User: The target is a phosphoesterase from Pseudomonadota, possibly just one domain of it, and the binder is a nanobody.
Target: MLVGIVSDIHCQAGALAVALERMGPIDRLFALGDIIDQSRFSAEVVRTLRARDAVVLRGNHDESFLCGPGAAARRAAVAEQDDLTWLETRPDRAALTLEGKRLLLVHSTPWPSDHAYVTPAHPLFPRFAEADADIVLYGHTHEPVVRRLGGMLVVNPGSIGHGRPTDTGFVRSFALLDLPKGEARIVDLD
Starting nanobody: QVQLVQSGGGLVQAGGSLRLSCAASVRISSLDQVGWYRQAPGKQRELVADITGRSVPYYADSGKGRFTISRDNAKNTVYLQMNRLKPEDTAVYYCHAILDNGGILEAWGQGTQVTVSS

Structure prediction before any mutation:
């Protein structure tokens, strides 16, 4: 089973389309939140994820969009009301068992952190091992990660919307997860 | 572009206190995370404390119980209050901010020397 993993799309429907083409055939698609921006909606991103029957989380930008910051954009999106309702009903986390592996999907952290930015360099990163899962998938930081914490695999696909700054510019990415092997790799779009 | 301007710091005797200040060129309520790092001579830069947009703090063990990070939105400033200072706290302290507006932007302050004499 091959699982495609994207995160932090930030309304970039073109980037999402390129990522899906680069993935090729996959069995499942996960989107780990920040599908849209706090004051900007993309029906195209939402419809693409819906058409693929993706497992989709809300991130902090999606939550903000559903609150005060997004009010004007929601009022302007009358023709997309079905897509807005779909976004509103997305969970903030998901737990799955696939091919005998227990997966936890979160946007920022498995614990309450108010969307703290926890990269492998952050002192709280080892706390991911406290999750009751074989594999933890997270986003939010835009930094791609494939890391073992004891017997747990931790994966961050990076961002396909804007990426993270590097010496050579911004690098966008997604991840592929091979089950039941429990092996992941990062694929750069740039 | 986010600019961070630091003030405070200086020389203090062990057991003393200092407050570091970091003023932002944007509203600090729009910053998603703000923190303080330090670098002693010959050592790597390390996180001291950070605070989220909703004021949820984290403290590294080196300063836990002695240091307090806070935000003052009215003054557009983030503070690090350092109490019961030790010679081991001698370092250059850097303010750091994250702005996530769909891309991650990081900014660093200019650095402030803190020297704790025995």
């Amino acid at each position: 089973m091959l699982v495609g993993i994207v995160s932090d799309i930030h309304c970039q429907a073109g980037a999402l389309a390129v990522a899906l083409e680069r993935m090729g055939p996959i069995d499942r698609l996960f989107a780990l939140g920040d599908i849209i921006d706090q004051s900007r909606f993309s029906a195209e991103v939402v419809r693409t994820l819906r058409a693929r029957d993706a497992v989709v989380l809300r991130g902090n930008h999606d939550e903000s969009f559903l609150c005060g910051p997004g009010a004007a954009a929601r009022r302007a999106a009358v023709a997309e009301q079905d897509d807005l309702t779909w976004l509103e009903t997305r969970p903030d986390r998901a737990a799955l068992t696939l091919e005998g592996k227990r997966l936890l999907l979160v946007h920022s952290t498995p614990w309450p952190s108010d969307h703290a930015y926890v990269t492998p360099a952050h002192p709280l990163f080892p706390r991911f091992a406290e999750a009751d899962a074989d594999i933890v998938l997270y986003g939010h930081t835009h930094e791609p990660v494939v890391r073992r914490l004891g017997g747990m695999l931790v994966v961050n696909p990076g961002s396909i919307g804007h990426g993270r700054p590097t010496d050579t510019g911004f690098v966008r990415s997604f991840a592929l997860l091979d089950l039941p092997k429990g092996e992941a790799r990062i694929v750069d779009l740039d | 572009q986010v600019q961070l301007v630091q003030s405070g710091g200086g020389l203090v005797q062990a057991g003393g206190s200092l407050r570091l200040s970091c003023a932002a060129s944007v509203r600090i309520s729009s910053l998603d995370q703000v923190g303080w790092y330090r670098q002693a001579p010959g050592k790597q830069r390390e996180l001291v404390a950070d605070i989220t947009g909703r004021s949820v703090p984290y403290y590294a063990d080196s300063g836990k119980g002695r240091f307090t990070i806070s935000r003052d939105n009215a003054k557009n400033t983030v503070y690090l209050q350092m109490n019961r200072l030790k010679p081991e706290d001698t370092a250059v302290y850097y303010c750091h901010a994250i702005l996530d507006n769909g891309g991650i932007l990081e900014a660093w302050g200019q650095g402030t020397q803190v020297t704790v004499s025995s």
Where do they meet?

Model: Mostly on target loops bearing D114, Y117, H122, P123, H142 and H162, with H61 and L124 in helices. Numbering is sequential along each chain, not an antibody scheme. Structures and binding changes alike are computed, reflecting how a structure predictor rates each variant's interface, and none is measured.

User: The first trial changes the nanobody's CDR2 with T52I and Y58H. T52 hydrogen-bonds to target D114 and touches A116, while Y58 rests on target H122, P123 and L124.

Model: The pair is expected to hurt badly, leaving no reliable pose. Isoleucine lacks the hydroxyl that suits D114, though either change could be responsible.

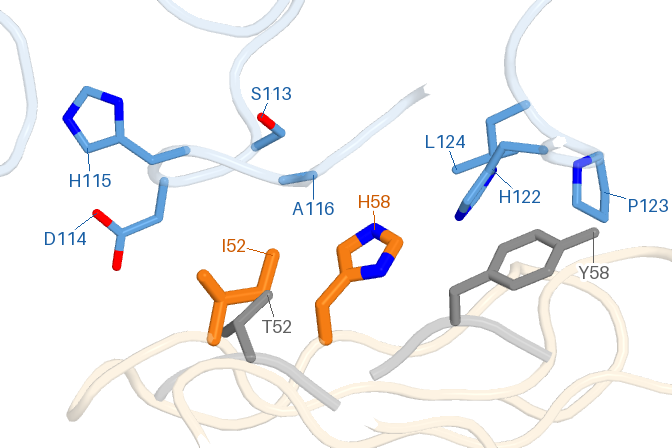
T52I and Y58H near target D114 and H122 to L124, with old side chains gray, new ones orange and target residues blue. Each close-up shows one of several predicted models, with close polar atoms joined by dashes; some don't hold up in repeat predictions, and the text doesn't count them.

User: What about D100L and I104L in CDR3? D100 hydrogen-bonds to target H61 and Y117, close to the like-charged D34. I104 contacts target Y117 and H142.

Model: A steep drop in binding is predicted, with no credible placement. Losing the Y117 hydrogen bond may outweigh any relief from charge repulsion.

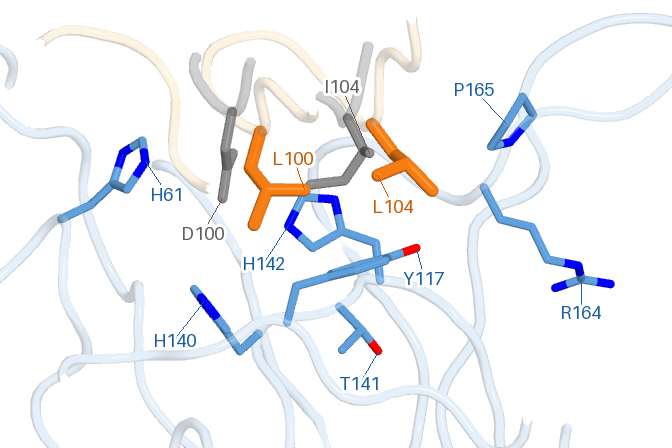
D100L and I104L near target H61, Y117 and H142.

User: And Y58H with G103L? G103, in CDR3, only grazes target H142 and H162.

Model: Predicted binding stays about level, so neither is kept. H58 retains only L124, while L103 reaches target H162 and F170. Nanobody A60 also gains target P123, and I104 gains T141. Gains may offset losses, and this tolerance of H58 casts suspicion on T52I earlier.

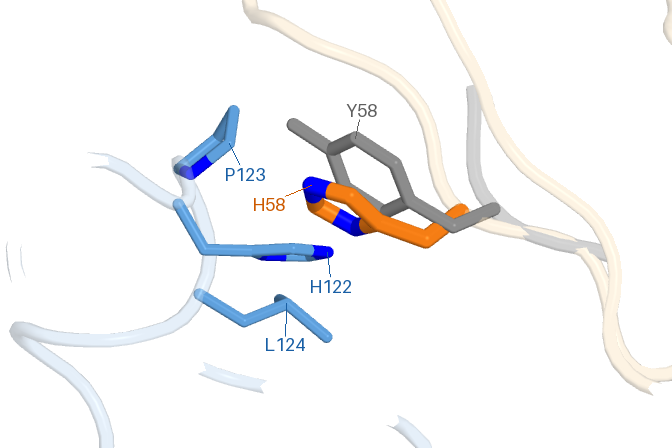
Y58H beside target H122, P123 and L124.

User: Next come R54V and Y58R. R54, in CDR2, holds target D114 through a salt bridge and a backbone hydrogen bond.

Model: These are expected to hurt severely, and the pose becomes uncertain. Valine offers D114 no polar side chain, and arginine may fit poorly where a ring lay.

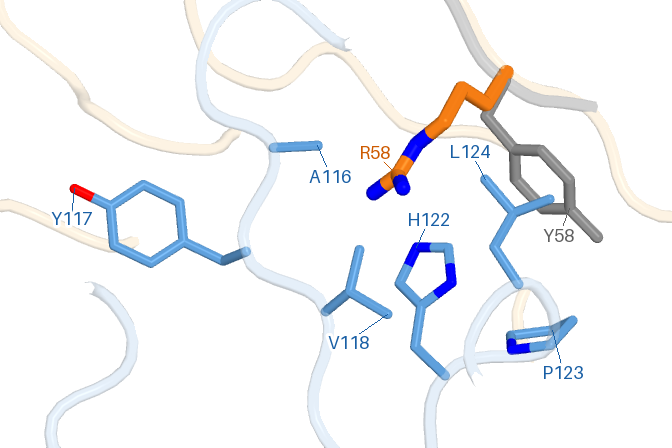
Y58R overlaid on the earlier pose, near target H122, P123 and L124.

User: How do D100Y and G103T fare, replacing Y117's acidic partner and the glycine near target H162?

Model: Far worse in the prediction, with no dependable pose. Since position 103 has accommodated leucine, crowding by tyrosine at 100 seems likelier.

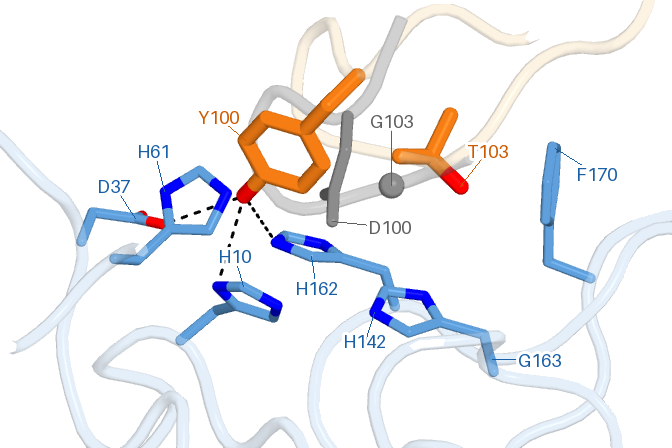
D100Y and G103T near target H61, H142 and H162.

User: Suppose T52I joins Y58F, at the D114 contact and the P123 patch.

Model: Expect that to hurt greatly, as no convincing complex emerges. Phenylalanine preserves the ring, so the missing hydroxyl at 52 is again my suspect.

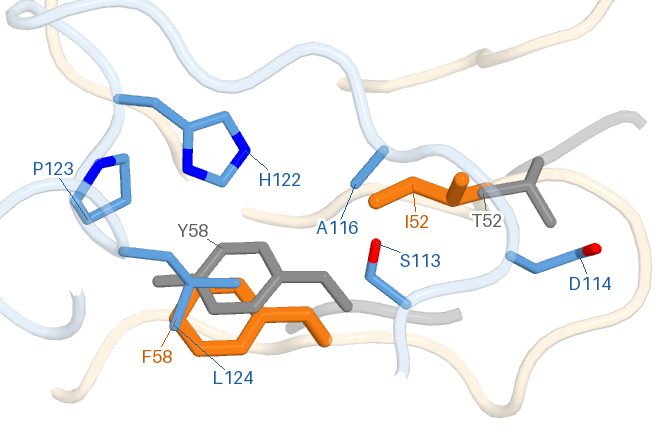
T52I and Y58F near target D114, A116 and P123.

User: What of Q33M with D100L? Q33, in CDR1, lies against target Y117 and hydrogen-bonds to its backbone.

Model: Modelled binding falls sharply, without a trustworthy pose. Both changes remove polar partners of Y117, which may need more than hydrophobic contact.

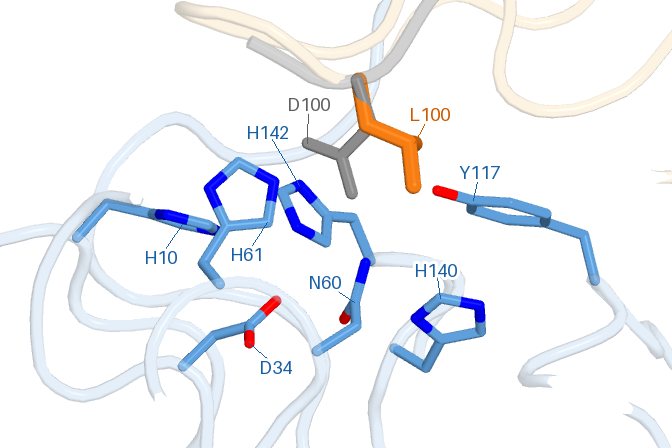
D100L overlaid on the earlier pose, near target D34, H61 and Y117.

User: Then V56P and Y58L? V56, in CDR2, leans on target D114.

Model: Together they should hurt heavily, and the model cannot place the nanobody with confidence. Proline could distort CDR2, and leucine loses the flat face against target P123.

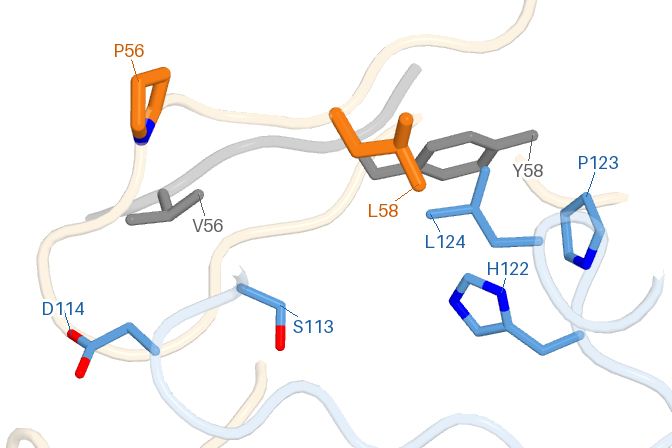
V56P and Y58L near target D114 and H122 to L124.

User: Another trial puts Q33L at the Y117 contact and Y58D at the P123 patch.

Model: A large loss is expected, with no settled pose. Leucine cannot copy glutamine's hydrogen bond, and aspartate probably suits proline and leucine neighbours poorly.

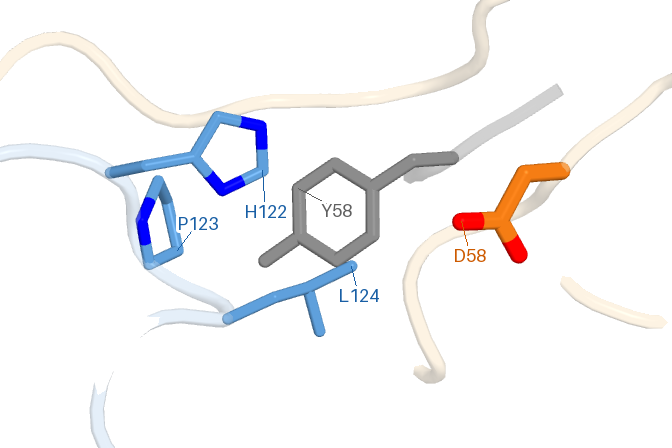
Y58D beside target H122, P123 and L124.

User: What about D50N with T52V? D50, in CDR2, hydrogen-bonds to target H122.

Model: They are expected to hurt considerably, and no reliable pose remains. Both roughly preserve shape, suggesting that the charge at 50, the hydroxyl at 52, or both matter.

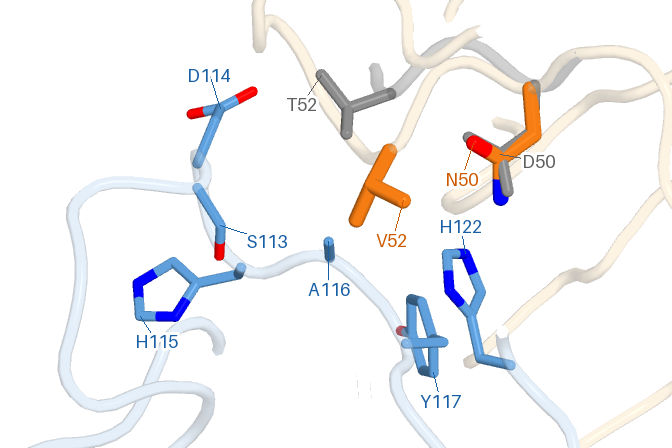
D50N and T52V overlaid on the earlier pose, near target D114 and H122.

User: Now D32N and R54H. D32, in CDR1, touches target Y117, and R54 makes the D114 salt bridge.

Model: This pair is expected to help, and becomes the current lead. N32 still touches Y117. H54 keeps the backbone bond to D114 and trades the salt bridge for a hydrogen bond, so that bridge looks dispensable. Which change brings the gain is unresolved.

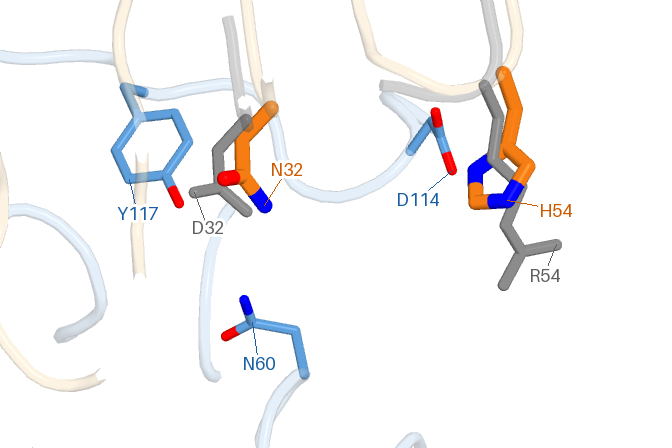
D32N and R54H with target N60, D114 and Y117.

User: On that lead, how about Q33I and G102L? Q33 bonds to Y117, and G102, in CDR3, skims target H10, D37, H61, H142 and H162.

Model: The prediction is much worse, and the nanobody binds in a different pose. I33 now meets target Q12, and L102 meets H142. A lost hydrogen bond or crowding at 102 could drive the shift.

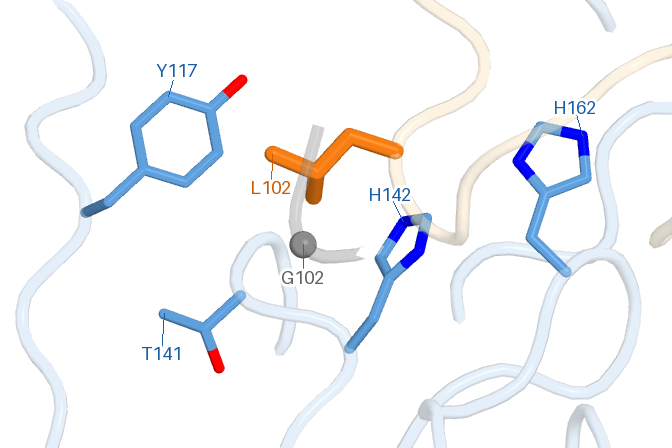
G102L near target Y117, H142 and H162, with the old binder laid onto the new pose.

User: And G102L with N32D, restoring the original residue beside target Y117?

Model: That is also expected to hurt badly, with no credible pose. The starting design accommodates D32, so leucine probably overfills the space among the target's histidines.

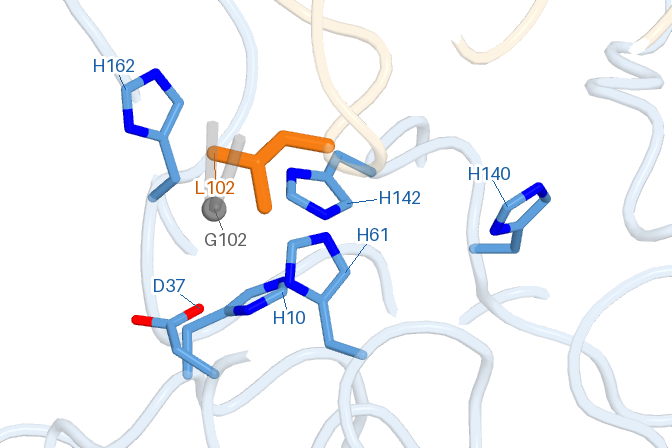
G102L overlaid on the earlier pose, near target H10, D37, H61 and H162.

User: What happens with T52W and Y58L, at the contacts with target D114 and P123?

Model: Computed binding drops steeply, and placement is uncertain. Tryptophan may be too large beside D114, while leucine removes the ring at 58.

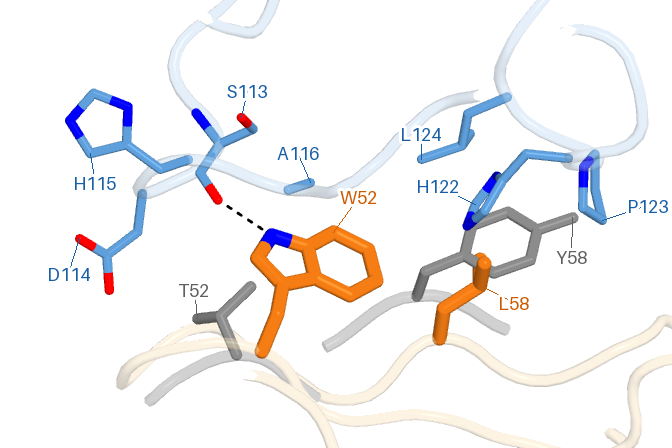
T52W and Y58L near target D114, A116 and P123.

User: Take Y58F with N101T. Y58 covers target H122 to L124, and N101, in CDR3, just brushes target H61.

Model: These are expected to help, and both enter the current lead. F58 keeps the same neighbours, so tyrosine's hydroxyl seems unnecessary. T101 lies lightly against target D37 and H61. The contacts don't explain the gain.

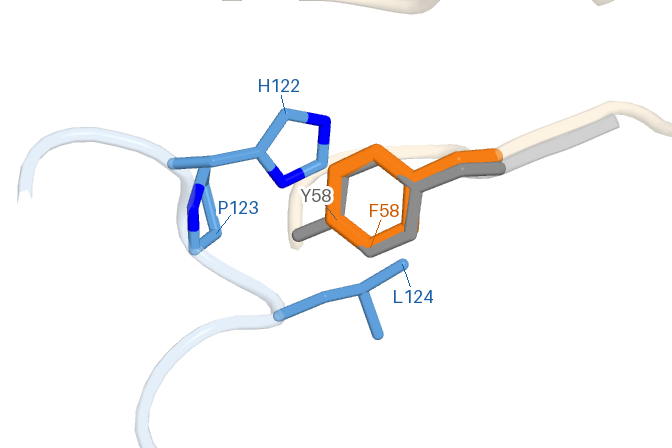
Y58F beside target H122, P123 and L124.

User: How about G53E and G102S? G53, in CDR2, grazes target D114, and G102's backbone now hydrogen-bonds to target H10 and H162.

Model: They should hurt markedly, leaving no dependable pose. Glutamate may repel D114, and even serine could disturb the backbone fit at 102.

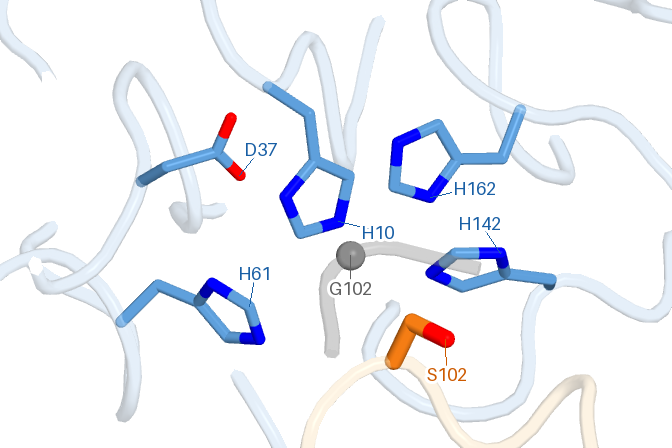
G102S near target H10, H61 and H162.

User: And G103I with I104L? G103 hardly reaches target H142 and H162, while I104 contacts target Y117, T141 and H142.

Model: The combination is expected to help and is carried forward. I103 settles against target H162 and F170, and L104 keeps the same partners. D100 loses some contact with H61, and G102 its bond to H10. The added hydrophobic contact plausibly outweighs this, though neither change is isolated.

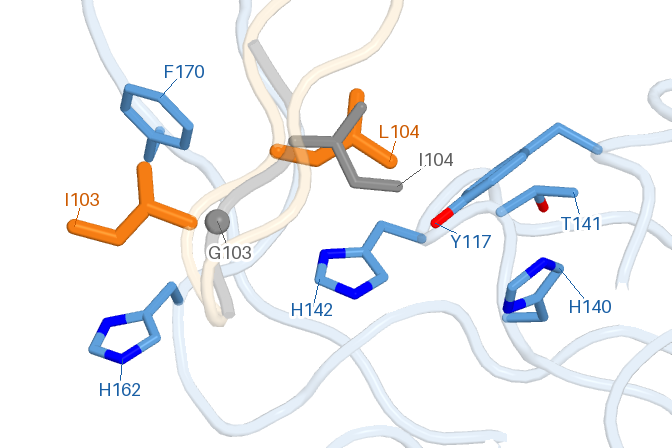
G103I and I104L near target Y117, H142, H162 and F170.

User: Which design comes out best, and what does this target want?

Model: The one combining D32N, R54H, Y58F, N101T, G103I and I104L, which has a confidently modelled interface and is predicted to bind far better than the start.
Final nanobody: QVQLVQSGGGLVQAGGSLRLSCAASVRISSLNQVGWYRQAPGKQRELVADITGHSVPFYADSGKGRFTISRDNAKNTVYLQMNRLKPEDTAVYYCHAILDTGILLEAWGQGTQVTVSS

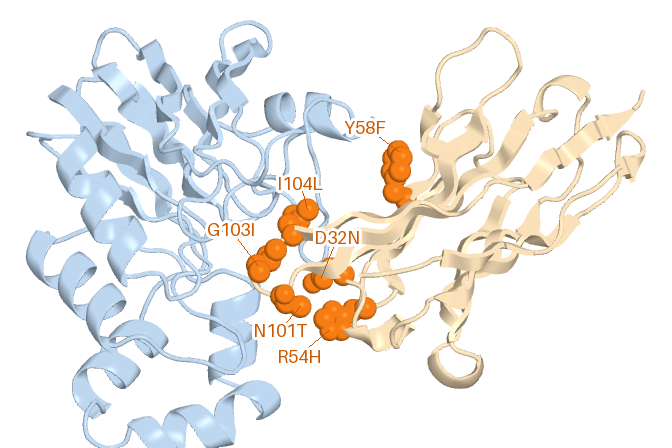
The whole final complex, with the target pale blue, the nanobody pale orange and changed side chains as orange spheres.

Around target Y117, the predictions favor hydrogen bonds from nanobody Q33 and D100, with contact from N32, I98 and L104. At target D114, they favor a small hydroxyl-bearing residue at 52 and a hydrogen-bond donor such as histidine at 54, supported by V56. The target's H122 to L124 patch suits D50's hydrogen bond, framework L47 and a ring at 58. Target H162 and F170 accommodate a branched hydrophobic residue at 103.

They disfavor hydrophobic replacements at 33, 52 and 100, non-aromatic residues at 58, and anything larger than glycine at 102. Since every trial pairs its changes, each of these preferences is an inference.